# Tuning a Minibinder Against a Response Regulatory Domain

The target is a response regulatory domain-containing protein from Cyanobacteriota, and the sequence here may be just one domain of it. The site is a largely hydrophobic helical surface bordered by loops and charged residues.

Target sequence: MRMKFSEGMKLAGAVMGDENKRNSQPPLVLVVEDNDDNLLLMSYALESLGCKLICQTDSSTTVLVAKEYQPDLILLDILLPSLNGIDVLHYLRQEPLTCNIAVVAVTALAGTEDRERILKAGFDDYISKPYMIEDLEAILFRYLGEKLKQYSAYDLC

Starting minibinder, 80 residues long: MSPEERRALDRAIDGLRGQMRLTRYVAELFGASPEDFAELERLMAAGEALQTGPERYDEVDRETRRFFAEYKRRLAEAAQ

In silico complex, binder last:
């Protein structure tokens, strides 16, 4: 039986007698960032907030990884050198298996016009660099809040 | 320098600044020594002072990478 992550998604079976536990798996976040150290830092930050991560350094793999793992949220750095984030978003929206996944732009662009342009391109939201914890927490609760509440109530006990 | 080179440098500077702020945030979550916080503050100030000189960027980038290579071990210990 080749059941990777599904065994980890049951969270070690510590929840005895809770079959068919809704949202028994922690929220899964795909982070697309070309700096390995930033990915490591994000993994510590997001895991401390109750999420699991899939990390990608190459934006061109984003659609395939999203199809395979079905993340609940994608944090996408829009200024990556290989394939720009707006193009990645368009590919995600054209694919039936990924078109409904929430995609949050990660950007160093700060102006009001940039925000409007990002949202008009079809991103669900944005978060600016450098990261503020409150902004990251707000994004996670906005897009994953129901799943975070269910997971935290059971797995942290 | 060419406009393309200028834009690439500006993005690199922004990336370095972002990395240091994210590091500071993680250090606040998991704790860090006073020495690590002091070095983080110094590197963040150095990154904020950068302008367009590629030589100064390379120096700050090198110091940041050296710090983070050592800090990763301490972070892993603090997070276990």
């Amino acid at each position: 039986m080749r059941m990777k992550f599904s065994e980890g998604m049951k969270l070690a079976g510590a929840v005895m007698g809770d079959e068919n536990k809704r949202n028994s798996q922690p929220p899964l976040v795909l982070v697309v960032e070309d700096n390995d150290d930033n990915l490591l830092l994000m993994s510590y930050a997001l895991e401390s907030l109750g999420c699991k991560l899939i990390c990608q350094t190459d934006s061109s793999t984003t659609v395939l990884v999203a199809k395979e793992y079905q993340p609940d949220l994608i944090l996408l750095d829009i200024l990556l050198p290989s394939l720009n984030g707006i193009d990645v978003l368009h590919y995600l929206r054209q694919e039936p298996l990924t078109c409904n996944i929430a995609v949050v732009a990660v950007t160093a662009l700060a102006g009001t016009e940039d925000r409007e342009r990002i949202l008009k391109a079809g991103f669900d939201d944005y978060i600016s660099k450098p990261y503020m914890i409150e902004d990251l927490e707000a994004i996670l609760f906005r897009y994953l809040g129901e799943k975070l509440k269910q997971y935290s109530a059971y797995d942290l006990c | 320098m060419s406009p393309e080179e200028r834009r690439a440098l500006d993005r690199a500077i922004d990336g370095l600044r972002g990395q240091m702020r994210l590091t500071r945030y993680v250090a606040e979550l998991f704790g860090a020594s006073p020495e690590d916080f002091a070095e983080l503050e110094r590197l963040m100030a150095a990154g904020e002072a950068l302008q367009t000189g590629p030589e100064r960027y390379d120096e700050v980038d090198r110091e940041t990478r050296r710090f983070f290579a050592e800090y990763k071990r301490r972070l892993a210990e603090a997070a276990q």

Every structure and outcome below comes from computational prediction, and no binding has been measured. Each step makes one substitution in the parent sequence, meaning the best design so far.

## 1. T23Y

Q: Binder Thr23, in helix 1, rests against target Leu41. What happens with tyrosine in its place?

A: The variant ranks far lower, and no reliable binding pose emerges. The aromatic ring probably needs more room than this spot offers.

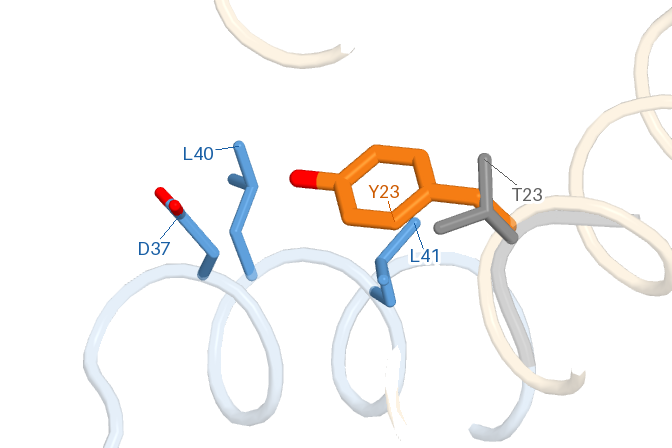
T23Y overlaid on the parent's pose, with the old side chain in gray, the new one in orange, and target Asp37, Leu40 and Leu41 in blue. Throughout, dashed lines are the polar contacts of just the one model drawn; some don't hold up in repeat predictions, and the text doesn't count them.

## 2. L22I

Q: Binder Leu22, also in helix 1, nestles against target Leu41, Met42 and Tyr131. How does its isomer isoleucine compare?

A: It brings a large predicted loss and leaves the binder's placement uncertain. Isoleucine is similarly hydrophobic but branches closer to the backbone, so shape appears to matter here.

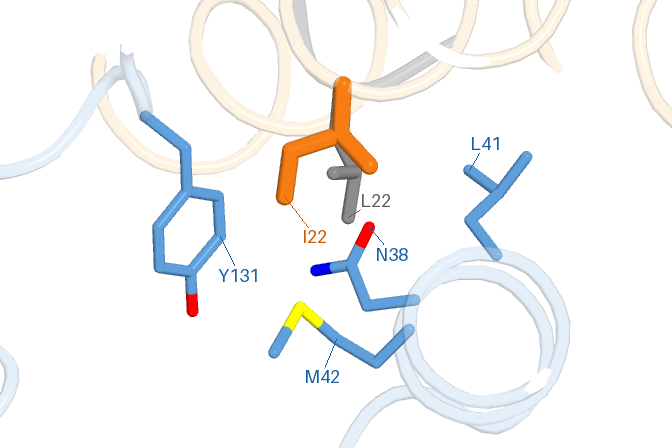
L22I overlaid on the parent's pose, beside target Asn38, Leu41, Met42 and Tyr131.

## 3. V26Y

Q: One turn along, binder Val26 touches target Leu41, Tyr44 and Ala45. What does tyrosine do here?

A: Predicted affinity decreases, with no dependable model of the complex. A bulky ring may hold the two helices apart where valine lets them meet.

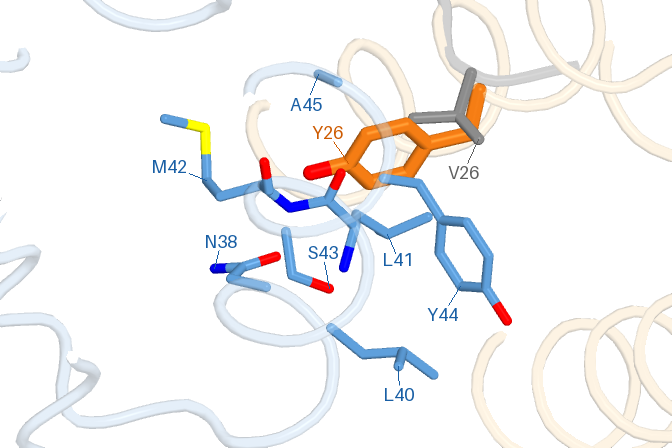
V26Y superimposed on the parent's pose, with target residues including Leu41, Tyr44 and Ala45.

## 4. Q19D

Q: Binder Gln19, in helix 1, only grazes target Asn35, Asp37, Asn38 and Leu41. What follows from a change to aspartate?

A: The design is predicted to bind much more weakly, and its pose becomes unclear. The new negative charge is plausibly repelled by target Asp37.

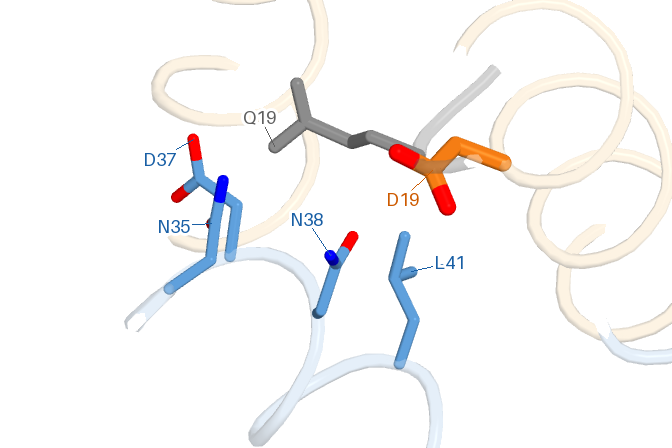
Q19D with target Asn35, Asp37, Asn38 and Leu41.

## 5. A27M

Q: Binder Ala27, in helix 1, has no consistent contact with the target. How does methionine fare?

A: It ranks far lower, without a trustworthy pose. Interface contacts do not explain this, though the longer side chain might disturb the binder's own packing.

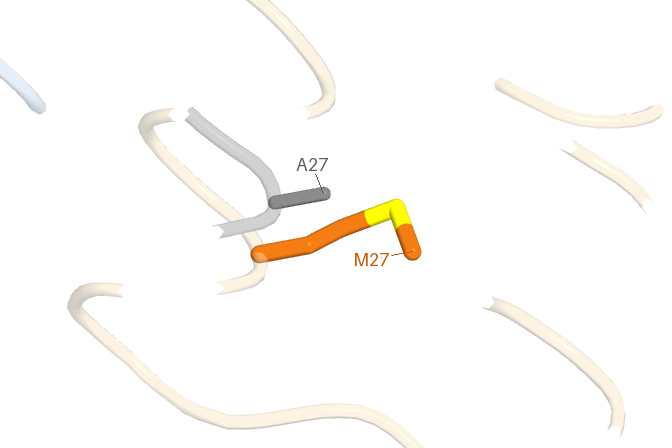
A27M, with no target residue near enough to draw.

## 6. L22Q

Q: Glutamine replaces binder Leu22, which meets target Leu41, Met42 and Tyr131. What is the effect?

A: Predicted affinity decreases sharply, and the binder cannot be placed with confidence. Burying a polar amide among hydrophobic neighbors likely costs hydrogen bonds to water without replacing them.

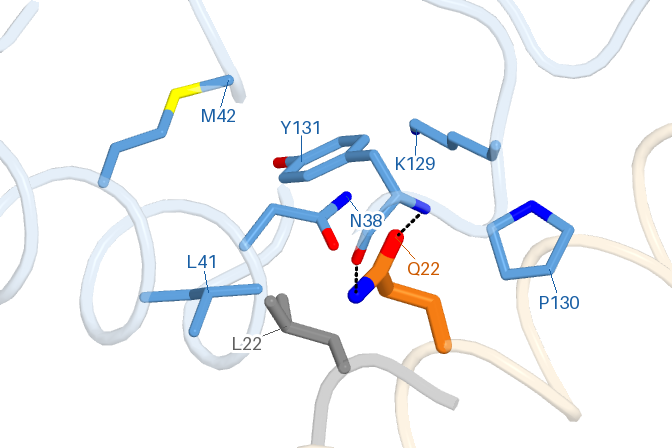
L22Q among target residues including Leu41, Met42 and Tyr131.

## 7. F30P

Q: Binder Phe30, in helix 1, leans on target Tyr44. What happens when it becomes proline?

A: The predicted loss is large, and no clear pose remains. Proline removes the aromatic ring and lacks the backbone NH used in helical hydrogen bonding, so either change could be responsible.

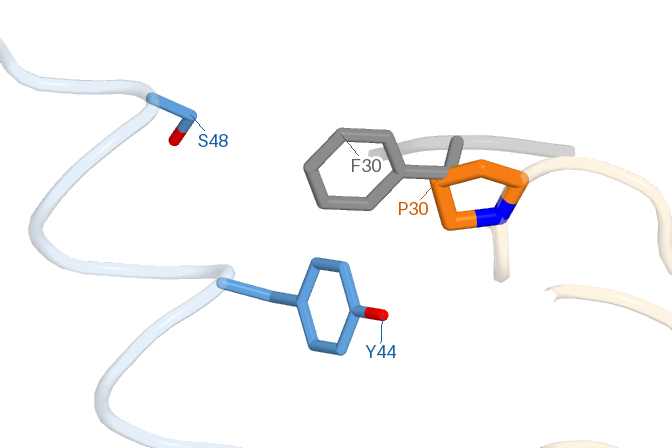
F30P overlaid on the parent's pose, near target Tyr44 and Ser48.

## 8. L75W

Q: From helix 3, binder Leu75 also contacts target Tyr44. How does tryptophan compare?

A: The variant ranks lower, with an uncertain binding arrangement. Tryptophan keeps the position hydrophobic but may be too large for the space.

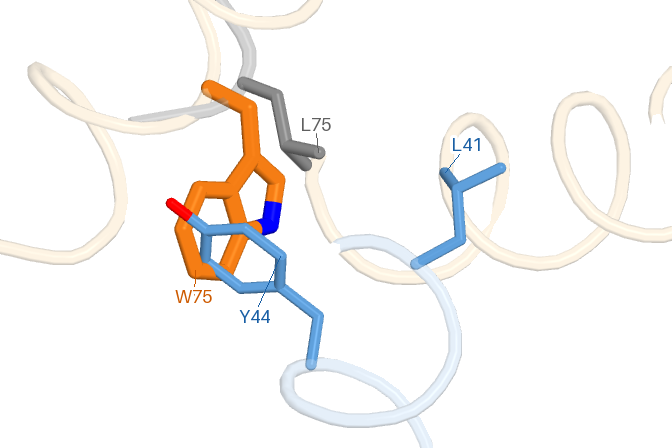
L75W superimposed on the parent's pose, beside target Leu41 and Tyr44.

## 9. A79Y

Q: Binder Ala79, near the end of helix 3, touches target Tyr44. What does tyrosine bring?

A: Predicted affinity is essentially unchanged, so the substitution is not kept. Binder Tyr79 still contacts target Tyr44 and adds a hydrogen bond to target Glu47. That bond may be worth little at a chain end where water can compete.

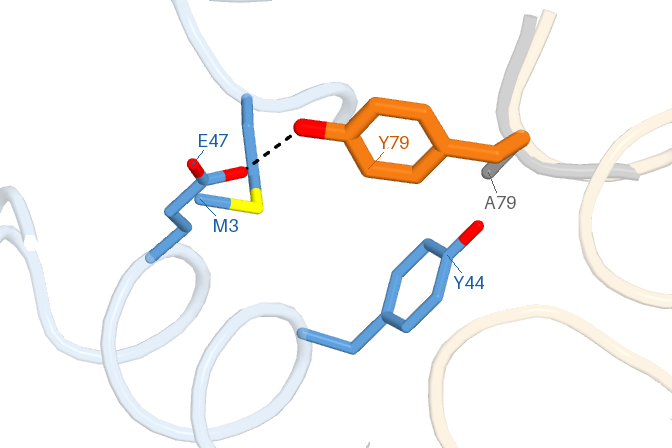
A79Y with target Met3, Tyr44 and Glu47, the parent overlaid on the new pose.

## 10. K72E

Q: Binder Lys72, in helix 3, forms a salt bridge with target Asp37 and lies against target Leu40. What does glutamate do here?

A: The design is predicted to bind more weakly and has no well-defined pose. Reversing the charge likely turns attraction to target Asp37 into repulsion.

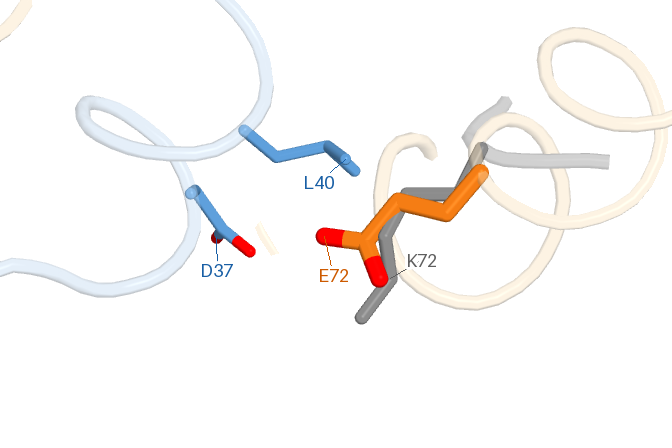
K72E with target Asp37 and Leu40.

## 11. G15D

Q: Binder Gly15, in helix 1, makes no lasting contact with the target. How does aspartate fare?

A: It ranks far higher, and G15D enters the parent sequence. Binder Asp15 forms a salt bridge with target Lys129 and a hydrogen bond with target Asn38. Elsewhere, binder Asp14 now touches target Lys129, and binder Arg21 hydrogen-bonds to the backbone of target Pro130.

These gains apparently outweigh the nearby negative charge of target Glu33. Replacing a flexible glycine may also steady the helix.

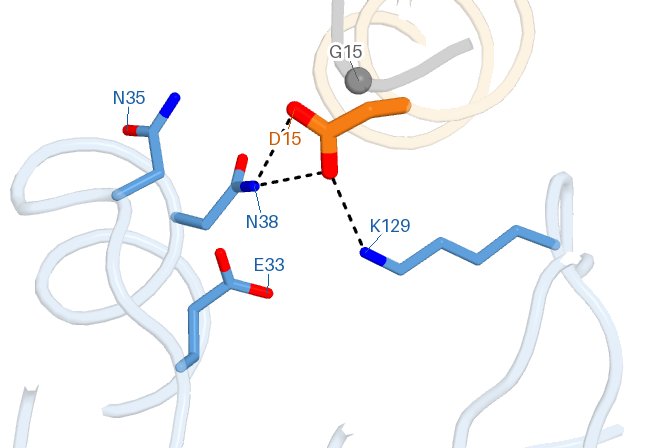
G15D with target Glu33, Asn35, Asn38 and Lys129.

## 12. D14N

Q: Next door, binder Asp14 sits against target Lys129 and Pro130. What happens with its neutral counterpart, asparagine?

A: Predicted affinity increases, and the parent sequence now carries G15D+D14N. Binder Asn14 contacts target Ala108 and Pro130 and hydrogen-bonds to the Ala108 backbone. Farther along, binder Tyr25 gains a hydrogen bond to target Ser48, while binder Val26 loses touch with target Ala45.

Unlike a carboxylate, an amide can donate a hydrogen bond to a backbone carbonyl, which probably suits this target loop.

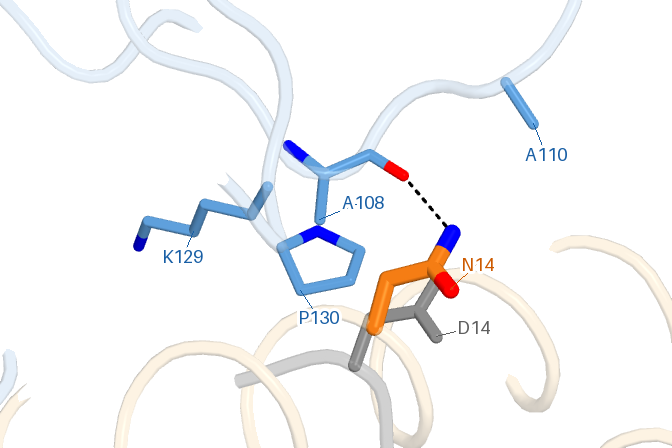
D14N with target Ala108, Ala110, Lys129 and Pro130.

## 13. L22Q

Q: In the current parent sequence, binder Leu22 contacts target Leu41 and Met42. How does glutamine fare in this background?

A: Once again it ranks far lower, with no reliable pose. The added polar contacts apparently cannot stand in for a well-fitted hydrophobic side chain here.

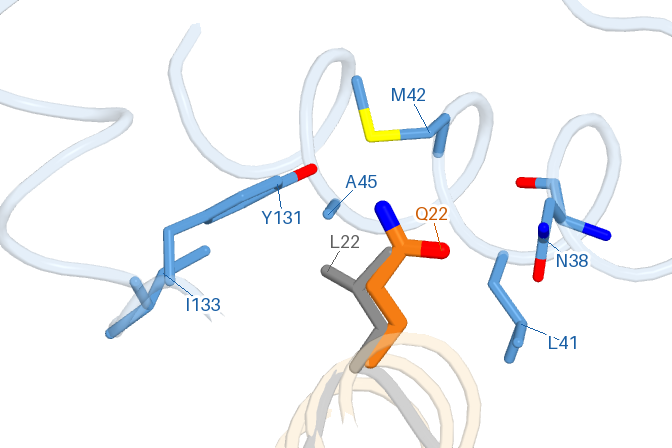
L22Q overlaid on the parent's pose, with target residues including Leu41, Met42 and Ile133.

## 14. F68Y

Q: Binder Phe68, in helix 3, lies against target Asp37, Leu40 and Leu41. What does adding a hydroxyl to its ring do?

A: The result is a predicted loss. Binder Tyr68 keeps its contacts with target Asp37 and Leu41 but no longer meets Leu40. Accommodating the polar hydroxyl may shift the ring off part of this hydrophobic patch.

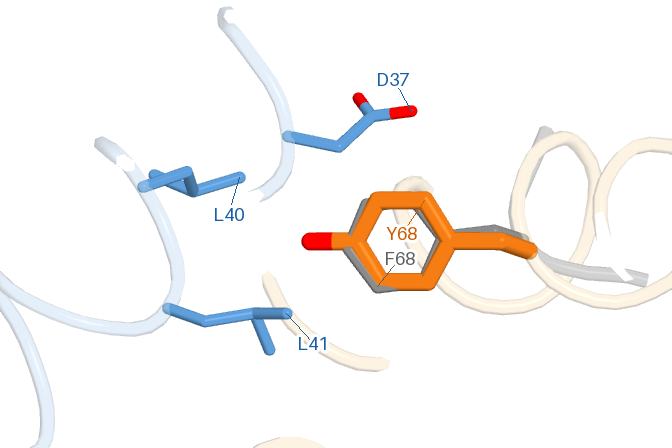
F68Y with target Asp37, Leu40 and Leu41.

## 15. N14E

Q: Binder Asn14 hydrogen-bonds to the backbone of target Ala108 and touches both that residue and Pro130. How does glutamate compare?

A: Predicted affinity decreases steeply. Binder Glu14 contacts target Lys129 and Pro130, as aspartate does, and loses the bond to Ala108. Neither acid forms a salt bridge with the lysine, and both rank below asparagine, suggesting that this position favors a neutral hydrogen-bond donor.

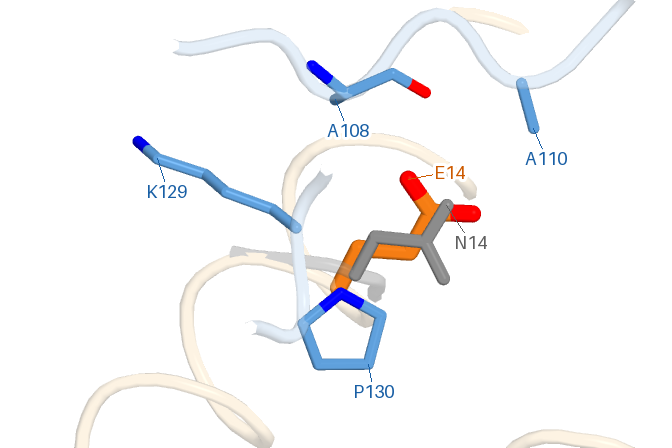
N14E with target Ala108, Ala110, Lys129 and Pro130.

## 16. L22P

Q: Proline replaces binder Leu22, which rests on target Leu41 and Met42. What follows?

A: The variant is predicted to bind far more weakly, and its placement is unresolved. Proline probably distorts helix 1. Taken with isoleucine and glutamine, it suggests a need for leucine's combination of shape, hydrophobicity and comfort in a helix.

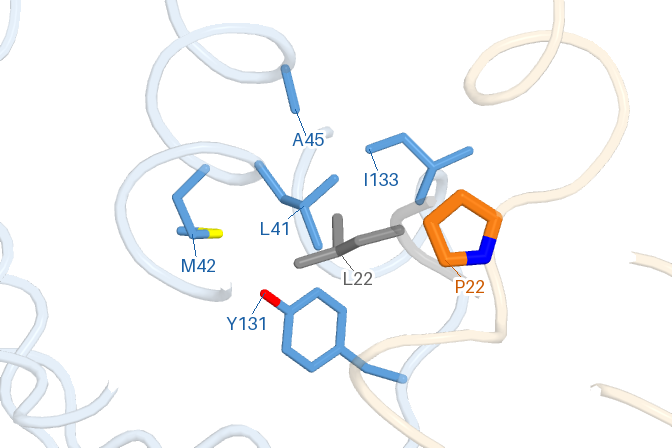
L22P superimposed on the parent's pose, with target residues including Leu41, Met42 and Tyr131.

## 17. R21Y

Q: Binder Arg21, in helix 1, lies along target Pro130 and Met132 and hydrogen-bonds to the Pro130 backbone. What does tyrosine do here?

A: The two designs rank about level, and arginine stays. Binder Tyr21 keeps the packing but lacks the hydrogen bond, and binder Gln19 stops packing against target Asn38. The ring's broad surface may make up for what is lost.

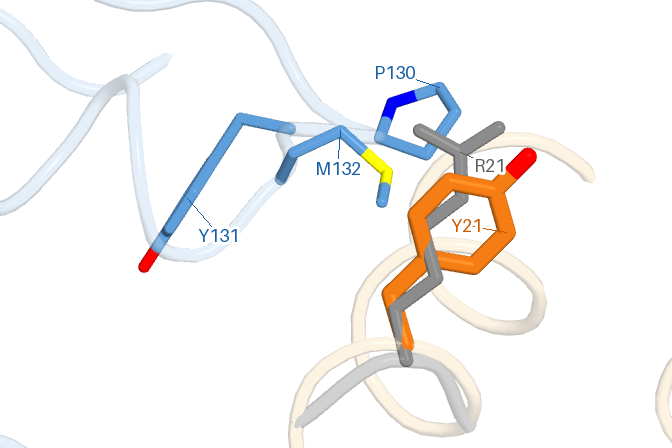
R21Y with target Pro130, Tyr131 and Met132.

## 18. L75D

Q: Binder Leu75 sits against target Tyr44. What happens when it becomes aspartate?

A: A large predicted loss follows. Binder Asp75 touches target Arg2 instead, binder Ala79 loses target Tyr44, and binder Leu22 loses target Met42. A short, charged side chain likely covers the aromatic ring poorly. Since tryptophan also ranks lower, moderate size and hydrophobicity both seem to count.

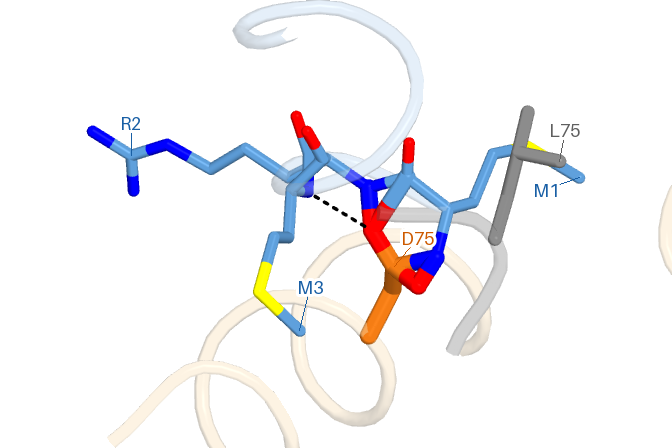
L75D with target Met1, Arg2 and Met3, the parent overlaid on the new pose.

## 19. K72Y

Q: Binder Lys72 still pairs with target Asp37 and contacts target Leu40. How does tyrosine fare?

A: It ranks far lower, and no convincing pose is found. Like glutamate, tyrosine cannot form the salt bridge, which points to the value of a flexible, positively charged side chain here.

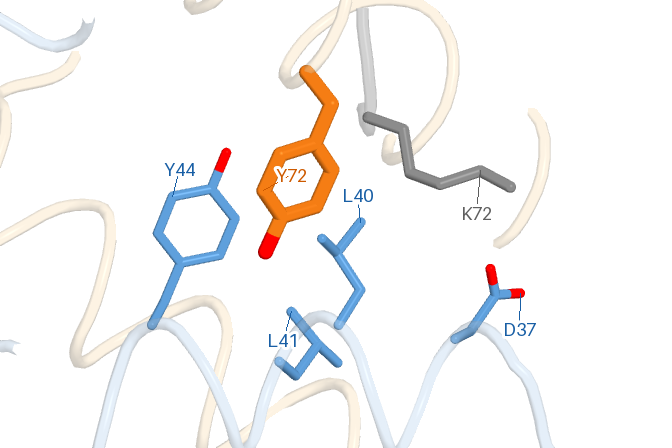
K72Y with target Asp37, Leu40, Leu41 and Tyr44.

## The resulting design

The best design overall is G15D+D14N, which ranks far higher than the start and has a confidently predicted interface.

Final sequence: MSPEERRALDRAINDLRGQMRLTRYVAELFGASPEDFAELERLMAAGEALQTGPERYDEVDRETRRFFAEYKRRLAEAAQ

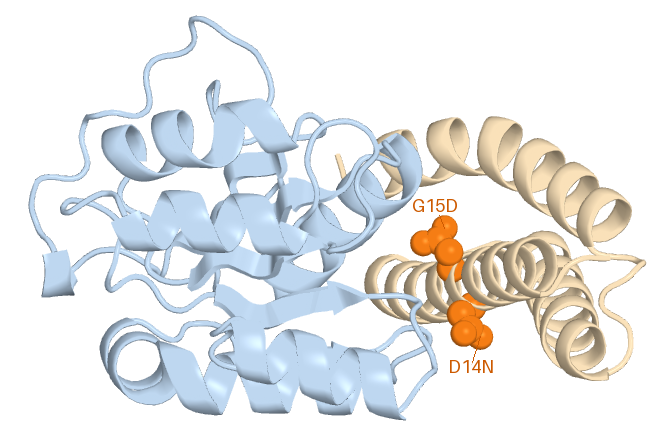
The whole final complex, with the target in pale blue, the binder in pale orange and the side chains changed by G15D+D14N as orange spheres.

## What this target wants from a binder

The predictions favor closely fitted hydrophobic side chains over target Leu40, Leu41, Met42 and Tyr44. Binder Leu22, Thr23, Val26 and Phe30 cover this surface from helix 1, joined by Phe68 and Leu75 from helix 3. Every replacement tried at these positions ranks lower. Binder Tyr25 extends the patch to target Ala45 and Ile133, though its contribution is untested.

Around that center, the predictions favor matched polar partners: a neutral amide at binder position 14 for the backbone of target Ala108, aspartate at 15 for target Lys129 and Asn38, and lysine at 72 for target Asp37. Binder Gln19 also hydrogen-bonds to target Asn38 in the final model. Binder positions 21 and 79 accept tyrosine with no clear predicted gain.

On the binder, the predictions argue against much larger side chains at 23, 26, 27 and 75, added polarity at 22 and 68, isoleucine at 22, and proline at 22 or 30. Negative charge is disfavored at 14, 19, 72 and 75. Among the positions tried, it is favored only at 15, where it forms a salt bridge.